# Tuning a minibinder against a hemerythrin domain protein

The target is a hemerythrin HHE cation binding domain protein from Sphingomonadales, or possibly one domain of it. Its site is largely helical and mixes small hydrophobic side chains with arginines and a tyrosine. The binder is a 93-residue minibinder.

Target sequence: MAANTRSGVAVAAGIALGLSAHWLRKAAVQGASAATGAWDTALAAEHAAALRVFYLIEQTDTHQSARRKVLLASLKYAIARHAFQEENVIYTMMRDHGLTEAADHLHHDHGYVKQYFFDLGEMPADSPEWLPKVQEFRAMIVEHMREEEDELFPRLRGSLSEAQNRHVTVAMHREGVKLA

Starting binder: SKVTEEEVEKILAKYIKDIIAIIKKMFFLSLADKKNQEKLLSLLVSLGKKMKSDGVSIDAQKEVARFIIESLPDHEAIDEEEFVEKFEKEVKK

Predicted complex (target, then binder):
Amino acid sequence: MAANTRSGVAVAAGIALGLSAHWLRKAAVQGASAATGAWDTALAAEHAAALRVFYLIEQTDTHQSARRKVLLASLKYAIARHAFQEENVIYTMMRDHGLTEAADHLHHDHGYVKQYFFDLGEMPADSPEWLPKVQEFRAMIVEHMREEEDELFPRLRGSLSEAQNRHVTVAMHREGVKLA
Amino acid sequence: SKVTEEEVEKILAKYIKDIIAIIKKMFFLSLADKKNQEKLLSLLVSLGKKMKSDGVSIDAQKEVARFIIESLPDHEAIDEEEFVEKFEKEVKK
């Protein structure tokens, strides 16, 4: 995921653009599936949507502080509601179904997410260190999302009956409404 | 008149609280739903009229509106150019 190469600027830009195109296509497909209500496809669509906001942030430079602040706020709202749904429903169900260590790990990652938002909010948005910090944050959160989408969400879904999966979907949407 | 990126940045800074409030209200709403599109238009027009009363040109207001729309994750569900035309029409009333 994270581009750590010798020609960091050019390669990072190329990787970010390619990765953004991949996630944008995924968001379009997952958005249609999220309308059908399945919890894991809905959460994956929200991951892709958050990554789209990261992409927009990465197109800014130090002369666009106000844009950076607006986009960071947009990202914060996307992730806060998403994390609330995961923590209160999905990670709870994981703990109930033999995935306690995984749920604790994922919950722990959300602590770093909160730290990144705090640190980025405290930094001047025109600092030359601000965008590298965003890129560091994106790399961490992409790894977290891949772990969920590629391994842990399928494991939870597979451990639940169809009725239980429908219940999780209903509970997750109910929880998300509390923050709206 | 042409609107520079620097001018847009100054306007974003001036209205940043209003802009973030719009994003907060709209972020989790599906823009495929016409009712939510109407809500977004209403919020943008309210901001646009405030900007107009402060002397911000319509061209600059349109650039701010585009930025707000493009900052929302589901913005591709709307035709941005058509939406900005509706915005302009409503602000000028």
């Amino acid at each position: 995921m994270a581009a750590n190469t010798r020609s960091g600027v050019a390669v990072a830009a190329g990787i970010a653009l390619g990765l953004s195109a991949h996630w944008l296509r995924k968001a379009a497909v997952q958005g249609a599936s999220a309308a059908t209500g399945a919890w894991d496809t809905a959460l994956a669509a929200e991951h892709a949507a958050a990554l789209r906001v990261f992409y927009l942030i990465e197109q800014t430079d130090t002369h666009q502080s106000a844009r950076r602040k607006v986009l960071l706020a947009s990202l914060k709202y996307a992730i806060a509601r998403h994390a609330f749904q995961e923590e209160n429903v999905i990670y709870t169900m994981m703990r109930d179904h033999g995935l306690t260590e995984a749920a604790d790990h994922l919950h722990h990652d959300h602590g770093y997410v909160k730290q990144y938002f705090f640190d980025l909010g405290e930094m001047p948005a025109d600092s030359p260190e601000w965008l590298p910090k965003v890129q560091e944050f994106r790399a961490m959160i992409v790894e977290h999302m891949r772990e969920e989408e590629d391994e842990l969400f399928p494991r939870l879904r597979g451990s639940l009956s169809e009725a239980q999966n429908r219940h999780v979907t209903v509970a997750m949407h109910r929880e998300g409404v509390k923050l709206a | 008149s042409k609107v520079t990126e620097e001018e847009v940045e100054k306007i974003l800074a001036k209205y940043i609280k209003d802009i973030i409030a719009i994003i907060k209200k709209m972020f989790f709403l599906s823009l495929a739903d016409k009712k939510n599109q109407e809500k977004l238009l209403s919020l943008l027009v309210s901001l646009g009229k405030k900007m107009k009363s402060d002397g911000v040109s319509i061209d600059a207001q349109k650039e701010v509106a585009r930025f707000i729309i493009e900052s929302l994750p589901d913005h591709e569900a709307i035709d941005e150019e058509e939406f900005v035309e509706k915005f302009e029409k409503e602000v000028k009333k």

Plausible as they may look, all structures and binding effects here are computed, not measured.

## Round 1: Glu9→Tyr

Glu9, in the binder's first helix, packs against the target's Gln64 and Ala66 and hydrogen-bonds to the backbone of Ser65 and Ala66. Per the model, binding after Glu9→Tyr falls far below that of the running best, here the starting design.

No reliable pose emerges. The glutamate probably caps the start of a target helix, where exposed backbone NH groups welcome a carboxylate, and tyrosine is a poor stand-in.

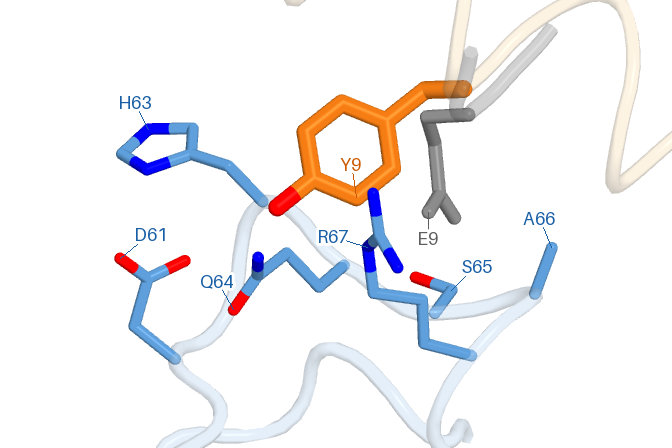
Glu9→Tyr laid onto the earlier pose near target residues Gln64 to Arg67, with the old side chain gray, the new one orange and the target's residues blue. Dashes in these pictures mark polar contacts in a single prediction; only those that persist from model to model count as bonds in the text.

## Round 2: Leu12→Trp

Leu12, also in the first helix, rests against the target's Arg67. The binder bearing Leu12→Trp is predicted to engage the target less tightly than the running best does.

Tryptophan touches the target's Ala66 instead, and the pose shifts. Binder Phe27 picks up target Ala49, while binder Ile23 loses target Ser74. The indole may be too bulky for leucine's spot.

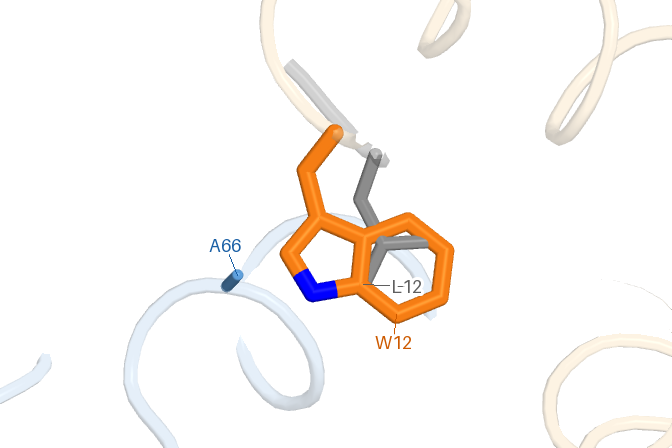
Leu12→Trp beside target Ala66, with the old binder laid onto the new pose.

## Round 3: Glu9→Val

This substitution replaces the glutamate bonded to the target's Ser65 and Ala66 backbone. The binder with Glu9→Val is predicted to underperform the running best by a wide margin.

The model cannot place it with confidence, plausibly because valine's side chain accepts no hydrogen bonds.

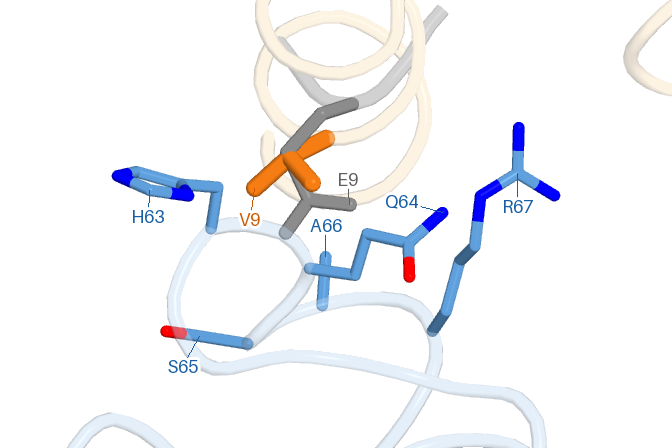
Glu9→Val laid onto the earlier pose, near target residues His63 to Arg67.

## Round 4: Glu9→Ala

Alanine trims the same glutamate, which lies against the target's Gln64 and Ala66, to a methyl group. Glu9→Ala is expected to make a far looser binder than the running best.

Again the pose is unresolved. Alanine is unlikely to crowd anything, which points to the missing carboxylate as the trouble.

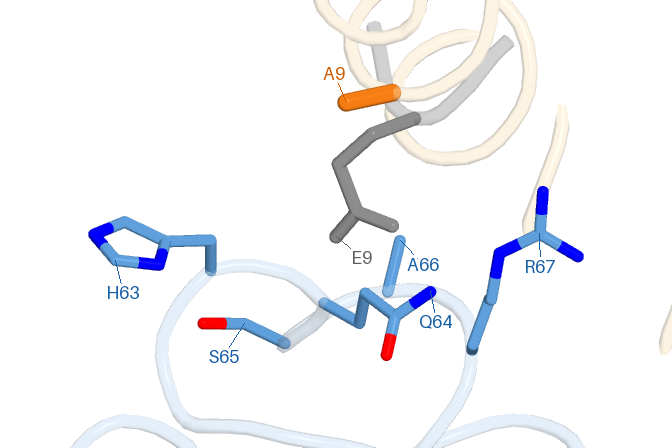
Glu9→Ala laid onto the earlier pose, near target residues His63 to Arg67.

## Round 5: Glu9→Ser + Phe28→Leu

Besides Glu9 and its backbone bonds, this round changes Phe28, a binder loop residue touching the target's Tyr77, Ala78 and Arg81. Per the model, binding moves sharply downward from the running best.

There is no trustworthy pose to inspect. A short, neutral serine could explain the drop, but the two substitutions cannot be separated.

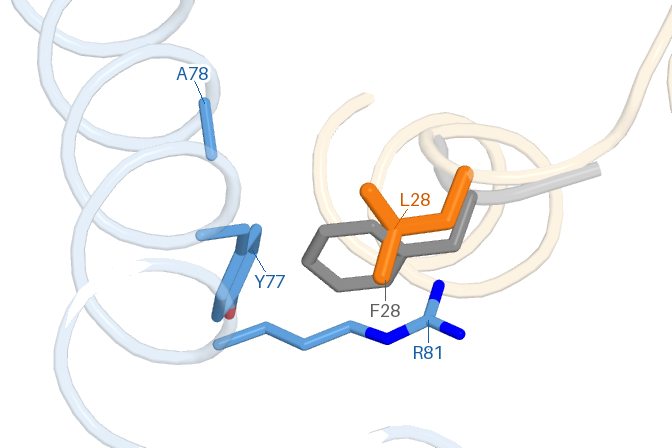
Phe28→Leu laid onto the earlier pose, near target Tyr77, Ala78 and Arg81.

## Round 6: Glu9→Ile

Isoleucine puts a branched hydrocarbon where Glu9 meets the target's Gln64, Ser65 and Ala66. This binder is predicted to engage the target much less tightly than the running best does.

Its placement is uncertain too. Extra hydrophobic surface apparently cannot replace the hydrogen bonds.

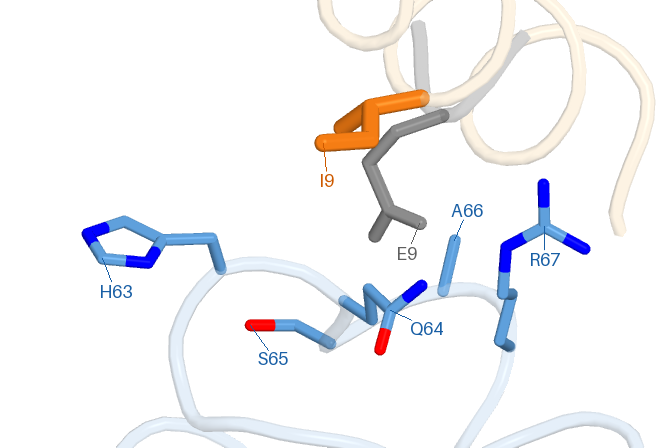
Glu9→Ile laid onto the earlier pose, near target residues His63 to Arg67.

## Round 7: Glu9→Leu

Leucine is close in size to Glu9, the partner of the target's Ser65 and Ala66 backbone, and favors helices. The binder with Glu9→Leu falls far short of the running best in predicted binding.

No dependable pose appears, suggesting that suitable size is not enough without glutamate's polar tip.

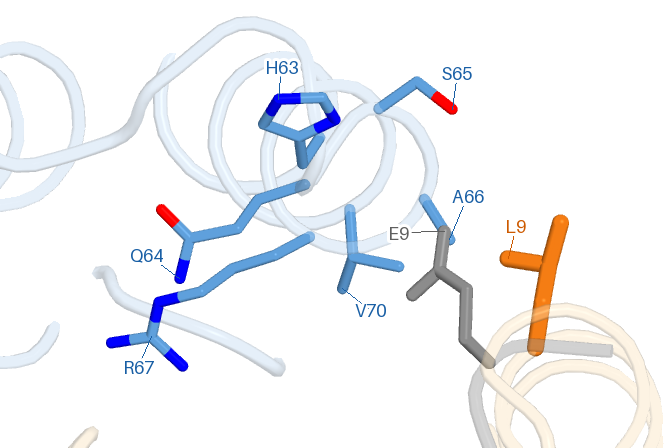
Glu9→Leu near target residues His63 to Arg67 and Val70.

## Round 8: Ile16→Leu

Ile16, in the binder's first helix, contacts the target's Lys69 and Val70. Ile16→Leu is expected to make a tighter binder than the running best, and it carries forward.

Leucine keeps only the Lys69 contact, and the pose shifts. Binder Ile23 takes over from Ile20 on target Val70, and binder His75 gains a hydrogen bond to target Arg52. Moving the side chain's branch outward may let the helix settle more comfortably.

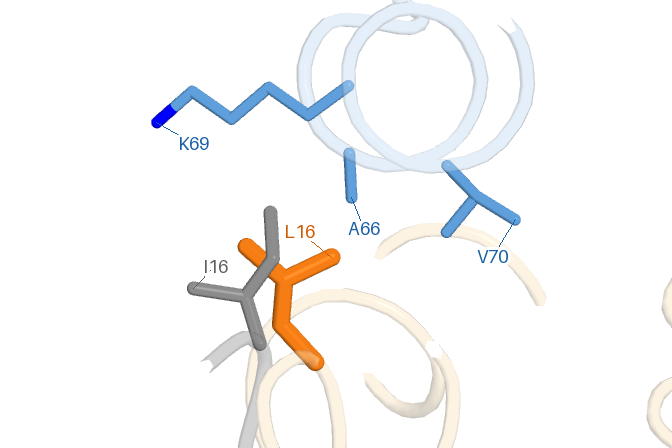
Ile16→Leu near target Ala66, Lys69 and Val70.

## Round 9: Phe67→Ile

Phe67, in the binder's third helix, covers the target's Arg67, Val70 and Leu71. Per the model, binding after Phe67→Ile drops far below the running best.

Isoleucine reaches only Arg67. In the shifted pose, binder Glu5 loses its salt bridge to that arginine and sits near the target's like-charged Asp61. The broad ring seems necessary to span this patch and hold the binder in register.

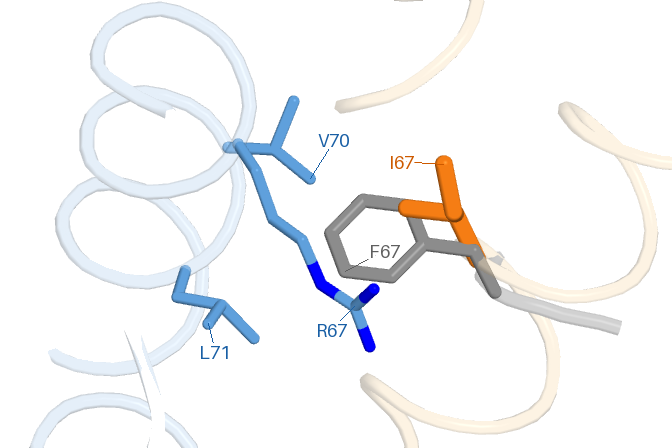
Phe67→Ile near target Arg67, Val70 and Leu71.

## Round 10: His75→Tyr

His75, in a binder loop, both touches and hydrogen-bonds to the target's Arg52. The binder bearing His75→Tyr is predicted to engage the target more tightly and becomes the running best.

Tyrosine keeps the packing without the hydrogen bond. As the pose adjusts, binder Val8 meets target Arg67, binder Glu5 adds a backbone hydrogen bond with it, and binder Pro73 reaches target Ala78. A larger aromatic face may suit Arg52's positive charge, though the distant contacts could also contribute.

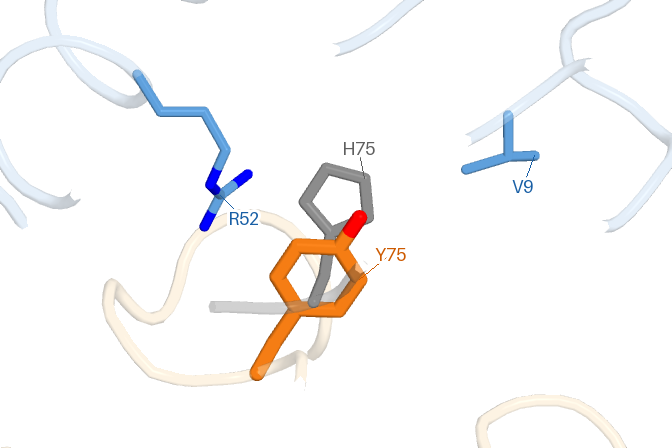
His75→Tyr near target Val9 and Arg52.

## Round 11: Ile23→Thr + Lys24→Phe

In the binder's first helix, Ile23 lies against the target's Val70, Ala73 and Ser74, and Lys24 against its Tyr77. The binder with both substitutions roughly matches the running best in predicted binding, so neither is kept.

Threonine only grazes Val70 and Ser74, whereas phenylalanine contacts both Ala73 and Tyr77. The pose shifts, undoing the newly gained Arg67 contacts. Gains and losses may simply cancel.

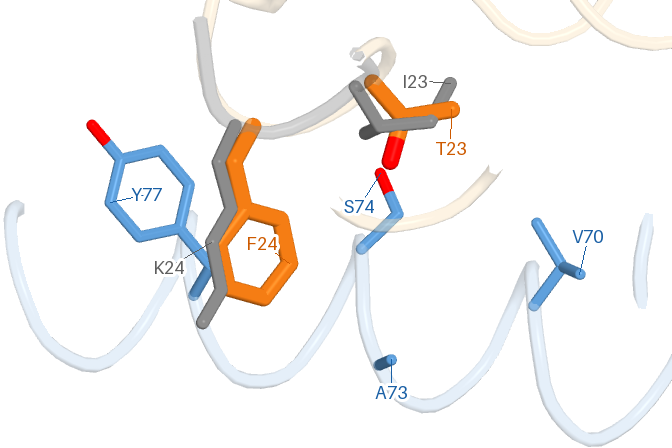
Ile23→Thr + Lys24→Phe near target Val70, Ala73, Ser74 and Tyr77, with the old binder laid onto the new pose.

## Round 12: Ile19→Val + Ser71→Trp

Ile19, in the binder's first helix, touches target Val70, while Ser71, in its third, shares a backbone hydrogen bond with target Ser74. The pair is expected to make a much looser binder than the running best.

Valine still reaches Val70, and tryptophan trades the hydrogen bond for packing against the target's Leu56 and Leu71. The binder's Glu5, Val8 and Glu9 all lose contacts with target Arg67. The indole may wedge the binder out of position, but its effect is not isolated.

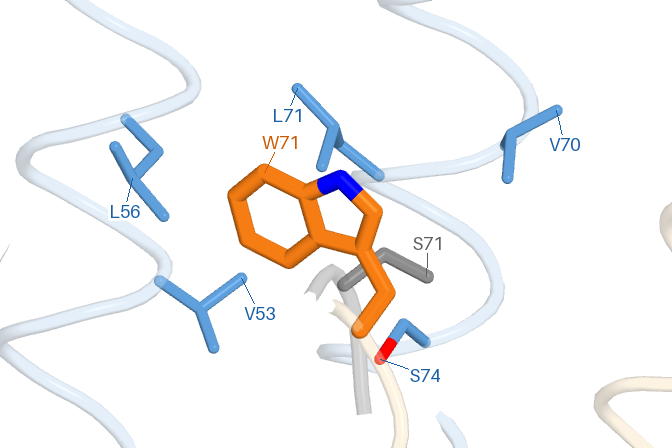
Ser71→Trp near target Val53, Leu56, Val70, Leu71 and Ser74.

## Round 13: Lys2→Pro

Lys2 sits in the binder's N-terminal loop and has no lasting contact with the target. Per the model, binding after Lys2→Pro moves neither up nor down appreciably, and the running best stands.

Proline also stays clear of the target, which probably explains the indifference.

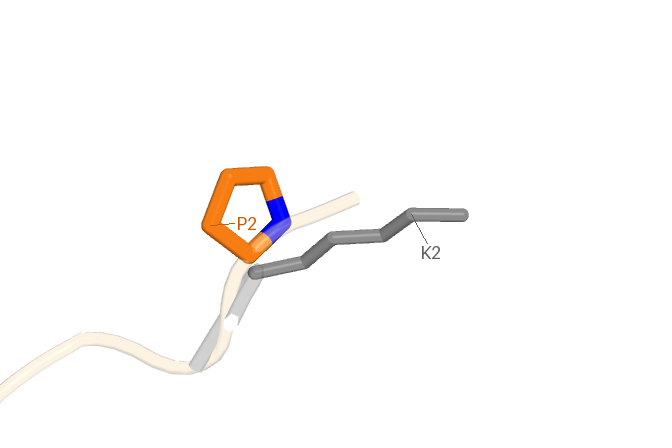
Lys2→Pro, with the old binder laid onto the new pose and no target residue close enough to draw.

## Round 14: Phe27→Gln + Phe28→Ala

Phe27 ends the binder's first helix and touches the target's Tyr77, Ala78 and Arg81. In the running best, neighboring Phe28 rests on the target's Leu179 and Ala180. The binder bearing both substitutions is predicted to engage the target more tightly and becomes the running best.

Glutamine retains only Tyr77, and alanine only Ala180. Binder Ile23 gains target Tyr77, while binder Pro73 loses target Ala78. These sparser contacts do not readily explain the gain, and neither substitution can take the credit alone.

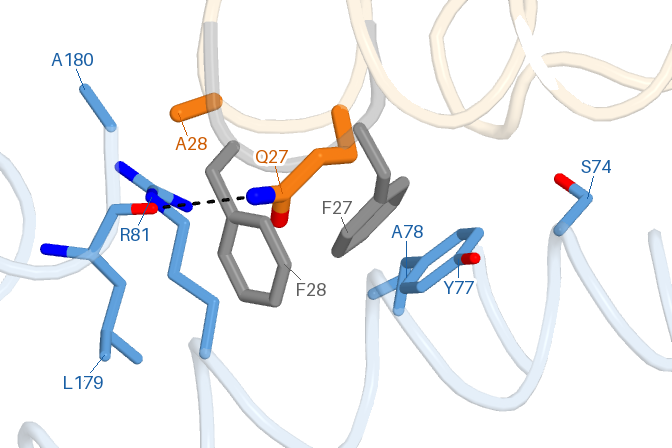
Phe27→Gln + Phe28→Ala near target Tyr77, Ala78, Arg81, Leu179 and Ala180.

## Round 15: Glu76→Tyr

Glu76, in a binder loop, just brushes the target's Arg52. The binder with Glu76→Tyr is predicted to be about level with the running best, so the substitution is dropped.

Tyrosine finds no stable partner, suggesting a peripheral position. Binder Glu5 also loses its salt bridge to target Arg67, with no clear cost.

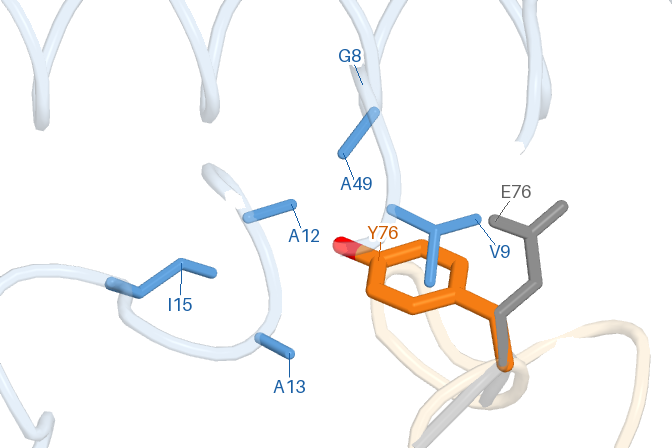
Glu76→Tyr near target Val9, Ala12, Ala13 and Ala49, with the old binder laid onto the new pose.

## The overall best design

The round 14 design combines Ile16→Leu + Phe27→Gln + Phe28→Ala + His75→Tyr. It is predicted to bind far better than the start, with a confidently modelled interface.

Final binder: SKVTEEEVEKILAKYLKDIIAIIKKMQALSLADKKNQEKLLSLLVSLGKKMKSDGVSIDAQKEVARFIIESLPDYEAIDEEEFVEKFEKEVKK

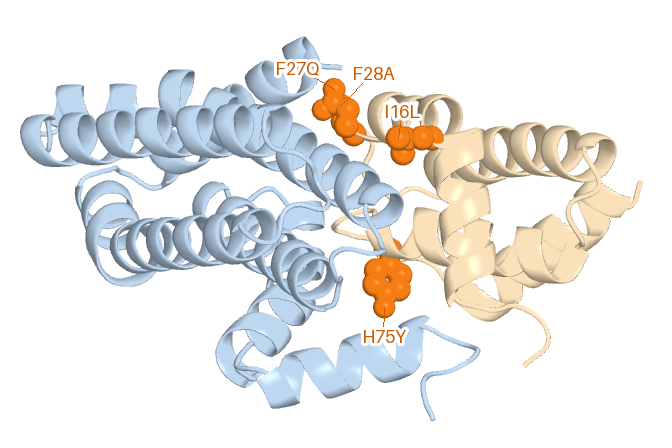
The whole final complex, with the target pale blue, the binder pale orange and side chains that differ from the start as orange spheres.

## What this target wants

The predictions favor glutamate at binder position 9 above all. In the final model it hydrogen-bonds to the target's backbone from Ser65 to Arg67 and forms a salt bridge with Arg67, which the binder's Glu5, Val8 and Leu12 also contact.

Elsewhere on the binder, they favor leucine at 16 against target Lys69, phenylalanine at 67 across target Arg67, Val70 and Leu71, and tyrosine at 75 against target Arg52. Binder Ile19, Ile20 and Ile23 supply aliphatic packing along the target helix from Val70 to Tyr77. At binder positions 27 and 28, glutamine and alanine together are preferred to two phenylalanines.

The predictions argue against replacing the binder's Glu9, shrinking its Phe67, putting tryptophan at 12, or pairing tryptophan at 71 with valine at 19.